# Side-chain swaps in a minibinder against an Ada metal-binding domain protein

The target was an Ada DNA repair metal-binding domain-containing protein from candidate phyla bacteria, or possibly one domain of it.

Target sequence: MKRYKIWKRGKIVESRYPGLYAGIVTMGIFGTLTCKSGMRALKKNRIFFHFWRDAVLAGMRPCKLCKPEKLGREEKLLKQKLKTNG

Starting binder sequence: HMSQEEKEREALMLLLVMGVLALRIRSMRRSGASSEEIRMYENIFSLKAEDALKLMPSARPTIEEFRRMIAQ

In silico complex, binder last:
């Protein structure tokens, strides 16, 4: 069963599914789960994040190739909607 | 042992991720992305849905809303 390292506020937790973003530690970038660089990187250098803020707090920058900023805007809008509804 | 509060917090986090996944799956379908790429996201959605329901059964209506969103 595949396991993902999820980083949040300095802690790593293993999960059977990734968050919204994939990071490449050696390059200091994060992107979408389908980012070609992230999918081809060595498994030991991959880390995952639930949310945009987690990746930024880890010191990573958005990948210029897969341009995850659109996903980040959708995340923010969805968070606001769910917060007001529940 | 997870407290009820911890279960609900985890389920709400899963629901937030799932809502964003639903929007992305819908976008990928509308733009003609490959069914292989779409299936990867759908599998992740399904695994999260399974766990969210175990933690908080009241999440079911929200998950069904997300599934309808994917179909639009």
């Amino acid at each position: 069963m595949k396991r993902y390292k999820i980083w949040k506020r300095g802690k790593i937790v293993e999960s059977r599914y990734p968050g919204l973003y994939a990071g490449i530690v050696t390059m200091g970038i994060f992107g979408t789960l389908t980012c070609k660089s992230g999918m081809r990187a060595l498994k030991k250098n991959r880390i995952f994040f639930h949310f945009w803020r987690d990746a930024v707090l880890a010191g990573m920058r958005p990948c210029k190739l897969c341009k995850p900023e659109k996903l980040g805007r959708e995340e923010k809008l969805l968070k606001q909607k769910l917060k007001t509804n529940g | 042992h997870m407290s009820q509060e911890e279960k609900e917090r985890e389920a709400l986090m899963l629901l937030l991720v799932m809502g964003v996944l639903a929007l992305r799956i819908r976008s990928m379908r509308r733009s003609g992305a490959s069914s292989e790429e779409i299936r990867m996201y759908e599998n992740i959605f399904s695994l999260k849905a399974e766990d969210a329901l175990k933690l908080m059964p009241s999440a079911r209506p929200t998950i069904e809303e997300f599934r309808r969103m994917i179909a639009q």

Every structure and every effect on binding described here was predicted by computation, not measured.

## Helix 2 and the target's loops

The first mutant, Y41F+L47Q in the binder's helix 2, ranked lower than the starting design. Y41 had rested against target L33 and T34, while L47 had only grazed target R16 and Y17. The mutant could not be placed reliably on the target, so there were no new contacts to read, and neither swap could be singled out.

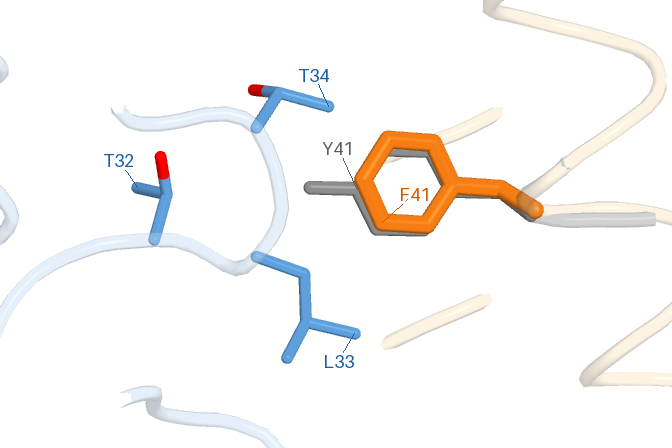
Y41F laid onto the earlier design's pose, with the old side chain in gray, the new one in orange and target T32, L33 and T34 in blue. In every panel, a dashed line is a polar contact in that particular model; some don't hold up in repeat predictions, and the text doesn't count them.

L23Q+D51P was predicted to diminish binding. In helix 1, L23 had just reached target E74, whereas D51 in helix 2 had formed a salt bridge with target R16 and both hydrogen-bonded to and leaned on target Y17. No dependable complex emerged. Proline removes the charge and tends to break helices, which made D51P the likelier cause, though it was not tested alone.

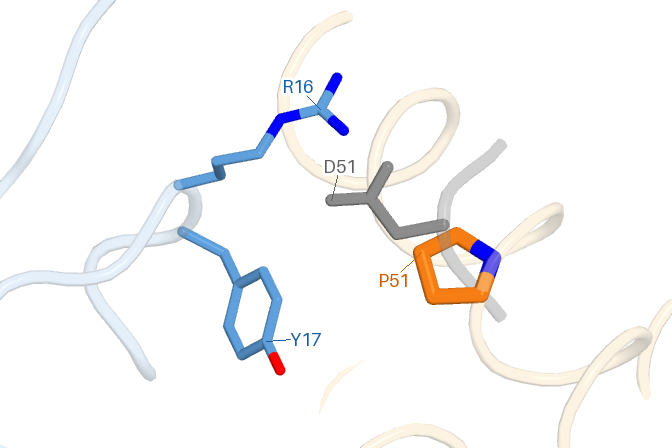
D51P beside target R16 and Y17.

For M40N+Y41N, the predicted effect was negative. Both helix 2 positions had faced target L33 and T34, M40 loosely and Y41 closely. Adjacent asparagines may have destabilized the helix or stripped away too much nonpolar surface, but the mutant's placement was too uncertain to tell.

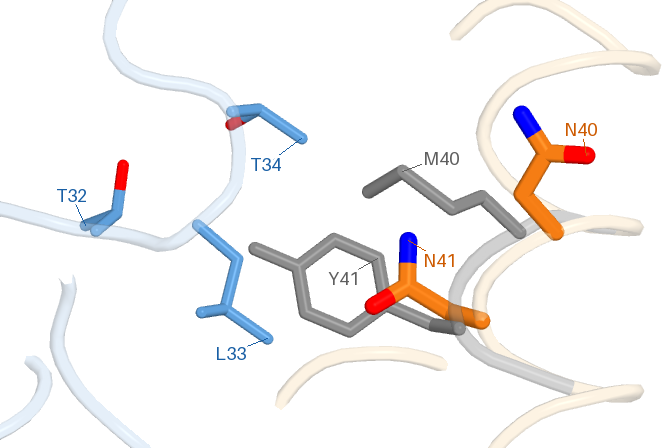
M40N+Y41N laid onto the earlier design's pose, near target T32, L33 and T34.

L47P on its own ranked lower than the starting design, which was still the running best. The leucine had made only glancing contact with target R16 and Y17, yet the mutant had no convincing bound arrangement. Proline lacks the amide hydrogen that a helix needs, so the damage probably lay in the backbone of helix 2.

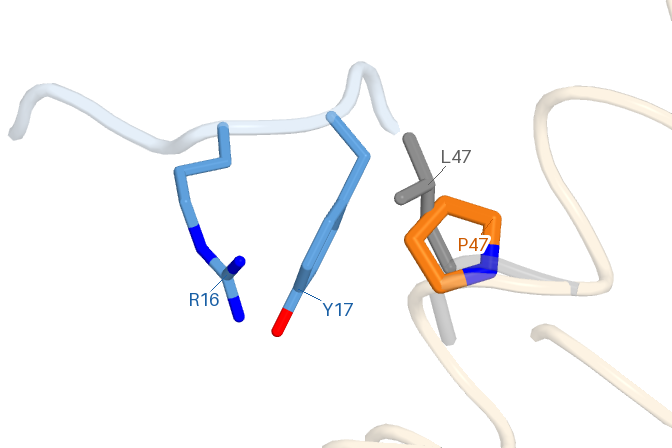
L47P with target R16 and Y17.

K48I was predicted to boost binding greatly and became the running best. The lysine in helix 2 had lain against target Y17 and hydrogen-bonded to the backbone of target P18. Isoleucine gave up that bond but kept the tyrosine contact, and binder R24 gained a contact with target L71. A compact hydrocarbon plausibly suited the aromatic ring better, covering it without the cost of pulling a charge away from water.

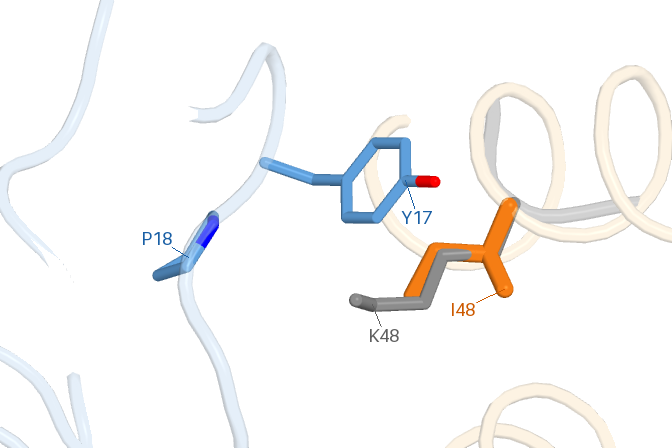
K48I next to target Y17 and P18.

## The surface around target Y17 and L20

Added to the K48I design, L15V+V20I was expected to reduce affinity sharply. In helix 1, position 15 had no lasting contact with the target as either residue. I20 touched the same target residues as V20, namely L20, L71, E75 and L78, while binder D51 stopped leaning on target Y17. The extra carbon may have crowded a snug site, or V15 may have weakened the helix; the contacts did not settle it.

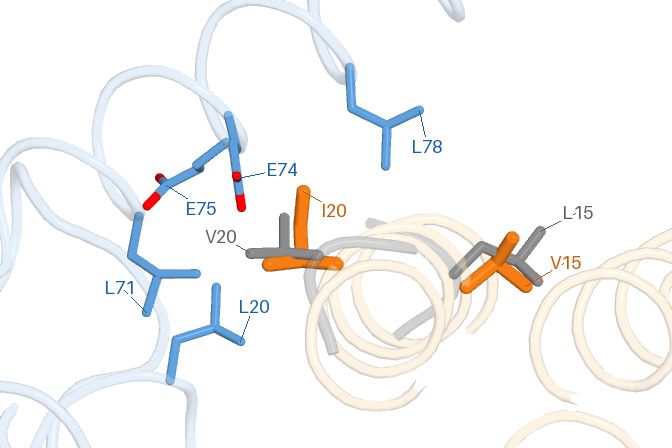
L15V+V20I with target L20, L71, E74, E75 and L78.

L47F ranked far lower than the running best. Where leucine had skimmed target R16 and Y17, phenylalanine pressed against both, so closer contact came with a poorer result. One reading was that this edge of helix 2 had too little room to hold a rigid ring comfortably.

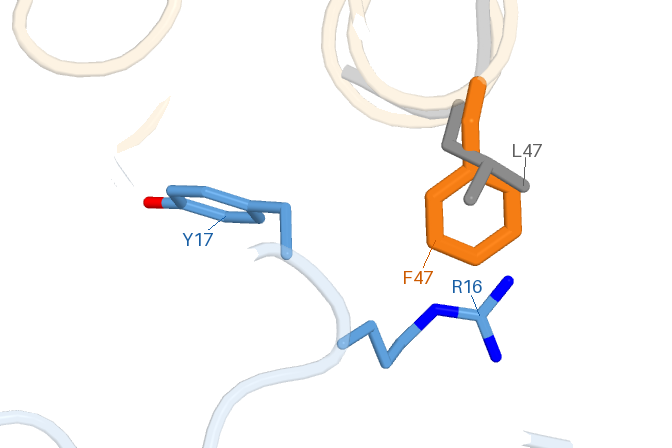
L47F alongside target R16 and Y17.

The predicted effect of L21E+E37L was negative. L21 in helix 1 had sat against target L20, but glutamate only brushed target G19 and L20. In helix 2, L37 stayed against target T34 but lost the hydrogen bond that E37 had made to it. Putting a carboxylate beside an exposed leucine looked costly, although either swap could have contributed.

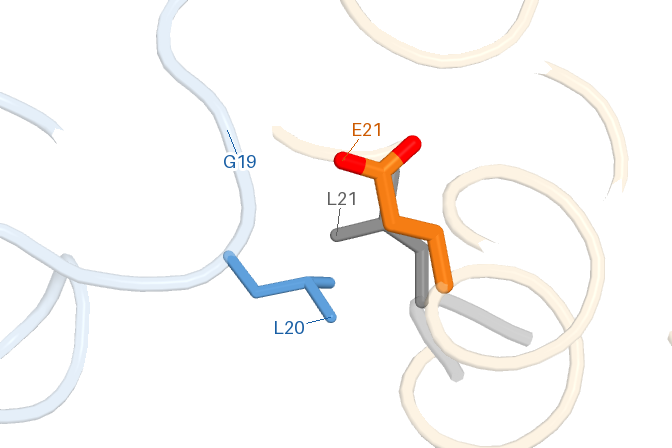
L21E near target G19 and L20.

## Helix 1 and target F51

L16V+V17I was expected to enhance affinity, and both swaps joined K48I in the running best. V16 kept target F51, L78 and K79 but fell short of L82 in this model. I17 added target G19 and H50 to the valine's contacts with L20 and F51. The pair may have moved nonpolar bulk to where the target had room for it.

Other contacts shifted too. Binder L12 reached target T84, binder V20 reached target E74, and binder E65 formed a salt bridge with target K81. Binder M13, R24 and D51 lost their packing against target H50, L71 and Y17, respectively.

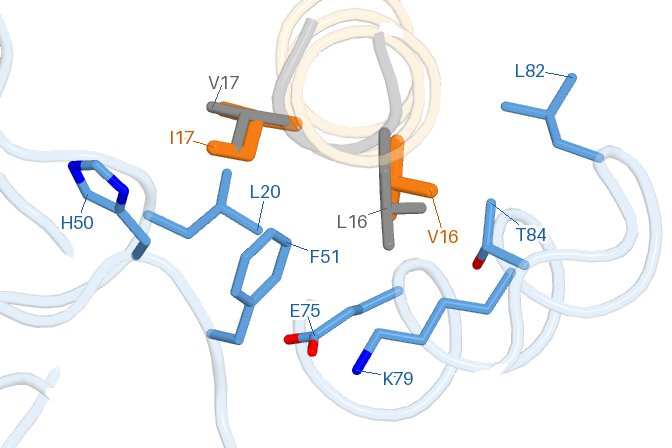
L16V+V17I among target L20, H50, F51, K79 and L82.

L12H+V16D left predicted binding about the same and was not kept. H12 lost target T84, and D16 held target F51 and K79 but not L78. Binder M13 and D51 regained their packing on target H50 and Y17, while binder I17 let go of target G19, and binder V20 and L23 of target E74. The positive charge of target K79 may have made aspartate tolerable, though no salt bridge appeared.

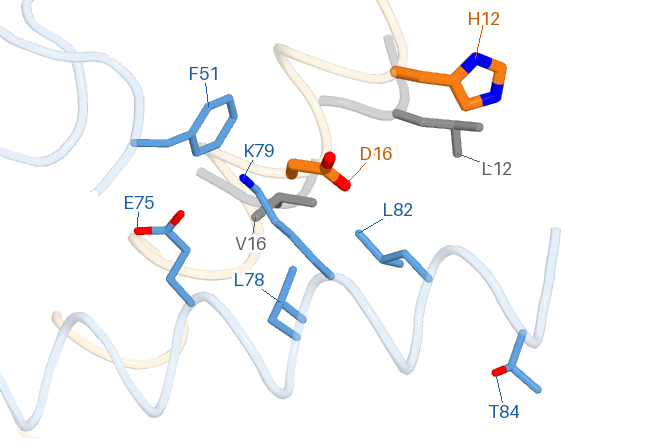
L12H+V16D with target F51, L78, K79 and T84.

## Helix 2 from target T34 to R16

E37I+L47V ranked higher and was carried forward as the running best. I37 lay against target T34 as the glutamate had, and V47 settled onto target R16, which leucine had hardly reached. The contact between binder L12 and target T84 disappeared, as did the hydrogen bond from binder D51 to target Y17. Removing a charge at 37 or fitting a compact side chain at 47 could have helped, but their shares were not separable.

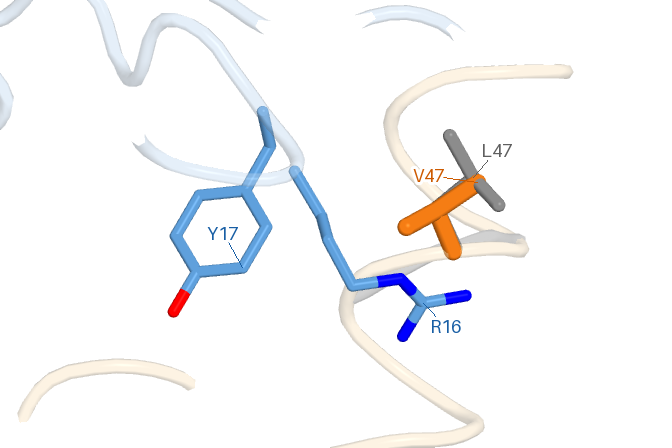
L47V beside target R16 and Y17.

Y41T made little difference to predicted affinity, and the running best kept its tyrosine. The ring had covered target L33 and T34, whereas threonine made no persistent contact. That packing was apparently dispensable in this background, which cautioned against blaming the earlier Y41F and Y41N double mutants simply on the loss of tyrosine.

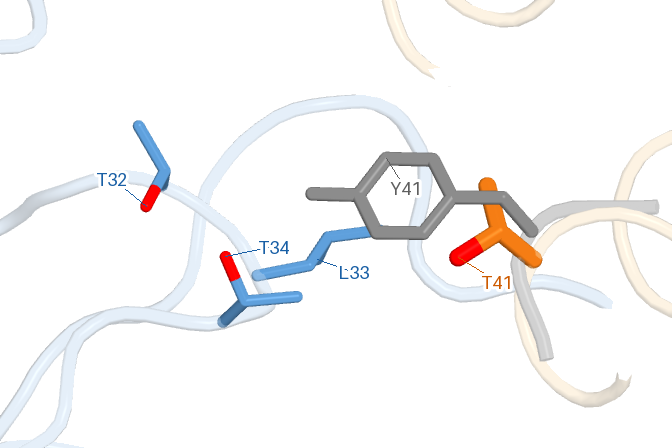
Y41T near target T32, L33 and T34.

R24A+I48E was predicted to diminish binding. In helix 1, alanine lost the arginine's contact with target L71, while E48 in helix 2 remained against target Y17. Binder D51 gained packing on target R16, but binder V20 and F66 came away from target L78, and binder I37 from target T34. A penalty for charge at 48 would agree with K48I, although the shortened side chain at 24 could also have mattered.

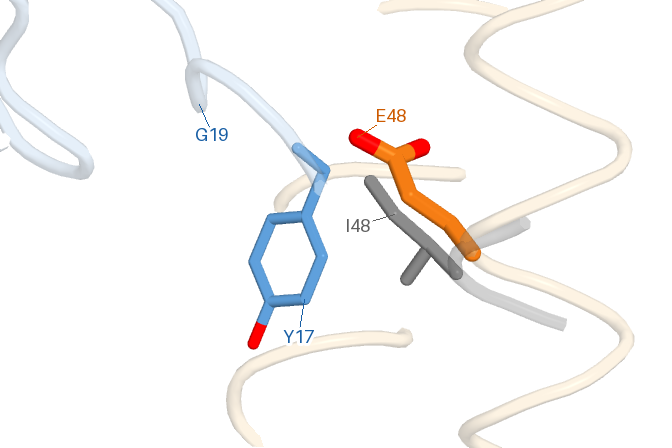
I48E with target Y17 and G19.

## Helix 1 from target Y17 to E74

E10Y+V20F ranked far lower than the running best. E10 had lain at the fringe of target Y17, while V20 had been surrounded by target L20, L71, E74, E75 and L78. The mutant gave no trustworthy bound structure. Crowding at position 20 would fit both this result and the earlier one with isoleucine, but each of those swaps came with a partner.

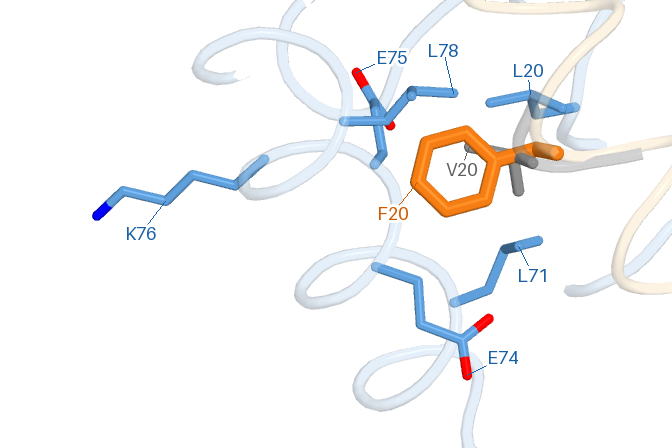
V20F amid target L20, L71, E74, E75 and L78.

With L23S, the predicted effect was roughly neutral, and the running best stood. Serine scarcely reached target E74, against which leucine had rested, and binder V16, V20 and F66 all lost contact with target L78. Position 23 seemed to be a tolerant rim site where a small polar group could stay in water.

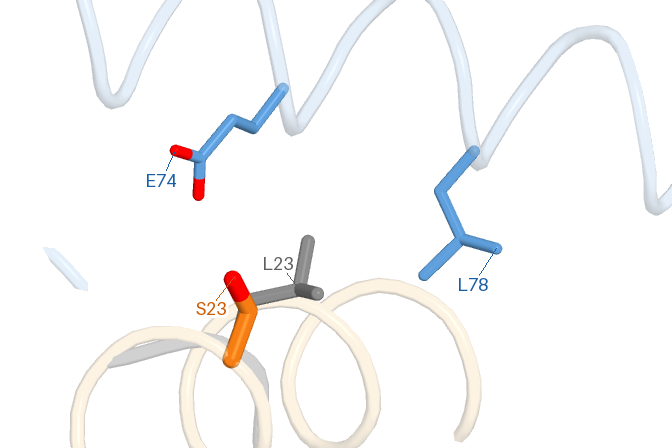
L23S next to target E74 and L78.

E10F was expected to reduce affinity. Glutamate had made a faint contact with target Y17, and phenylalanine found no stable partner, so the contacts explained little. The swap may have exposed a greasy ring to solvent or removed a useful negative charge near a target rich in lysine and arginine.

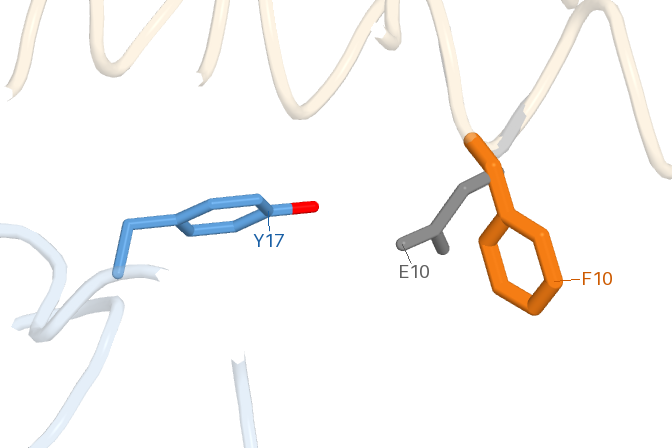
E10F with target Y17.

M13V+R24N ranked lower as well. V13 still touched target F51, as methionine had, while N24 exchanged the arginine's packing on target L71 for a hydrogen bond to target E74. Both new residues are shorter and less suited to a helix than those they replaced, which may have outweighed the new bond.

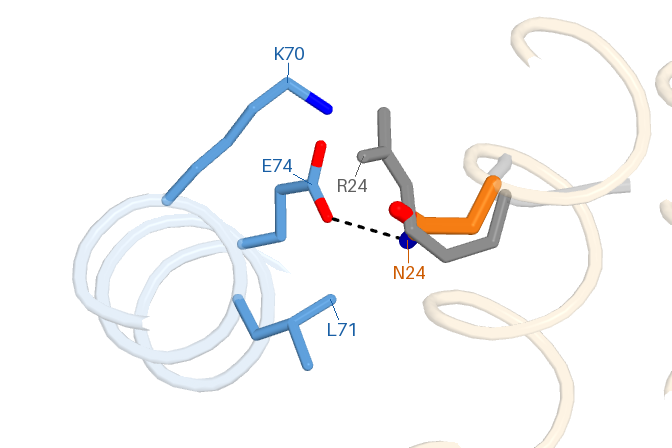
R24N near target K70, L71 and E74.

## The whole interface

The best design overall was L16V+V17I+E37I+L47V+K48I. It ranked far higher than the start, and its interface was modelled with confidence.

Final binder sequence: HMSQEEKEREALMLLVIMGVLALRIRSMRRSGASSEIIRMYENIFSVIAEDALKLMPSARPTIEEFRRMIAQ

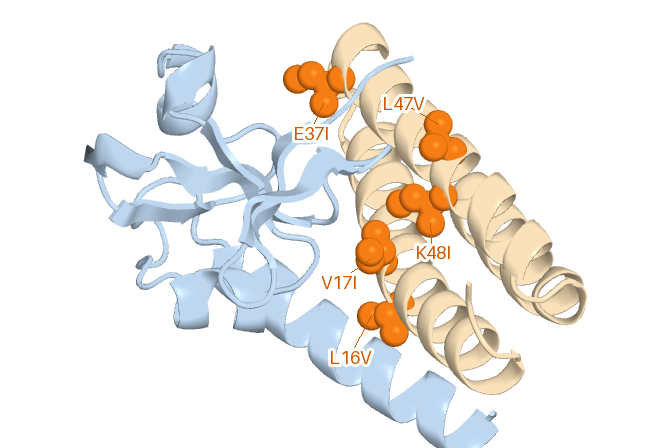
The final complex, with the target in pale blue, the binder in pale orange and the side chains that differ from the start as orange spheres.

The predictions favored a closely fitted nonpolar face on the binder's helix 1. M13, V16 and I17 gathered around target F51, and I17, V20 and L21 covered target L20. V16 and V20 also met target L78, together with F66 from helix 3. Valine looked safest at 20, since both mutants that enlarged it fell steeply, albeit with a second swap in each.

On helix 2, they favored branched aliphatic side chains against the target's loops. The clearest case was I48 on target Y17, the only gain traced to a single swap. I37 on target T34 and V47 on target R16 helped as a pair. Binder I44 stayed on target P18, and the acidic E50 and D51 kept their salt bridges with target R16.

Binder positions 23 and 41 accepted small polar residues, and 16 accepted aspartate alongside L12H. The predictions disfavored proline in helix 2 and phenylalanine at 10 or 47. Less certainly, they also went against charge at 21 or 48 and a shorter side chain in place of R24. Overall, they favored modestly sized nonpolar residues on intact helices, with acidic partners beside target R16.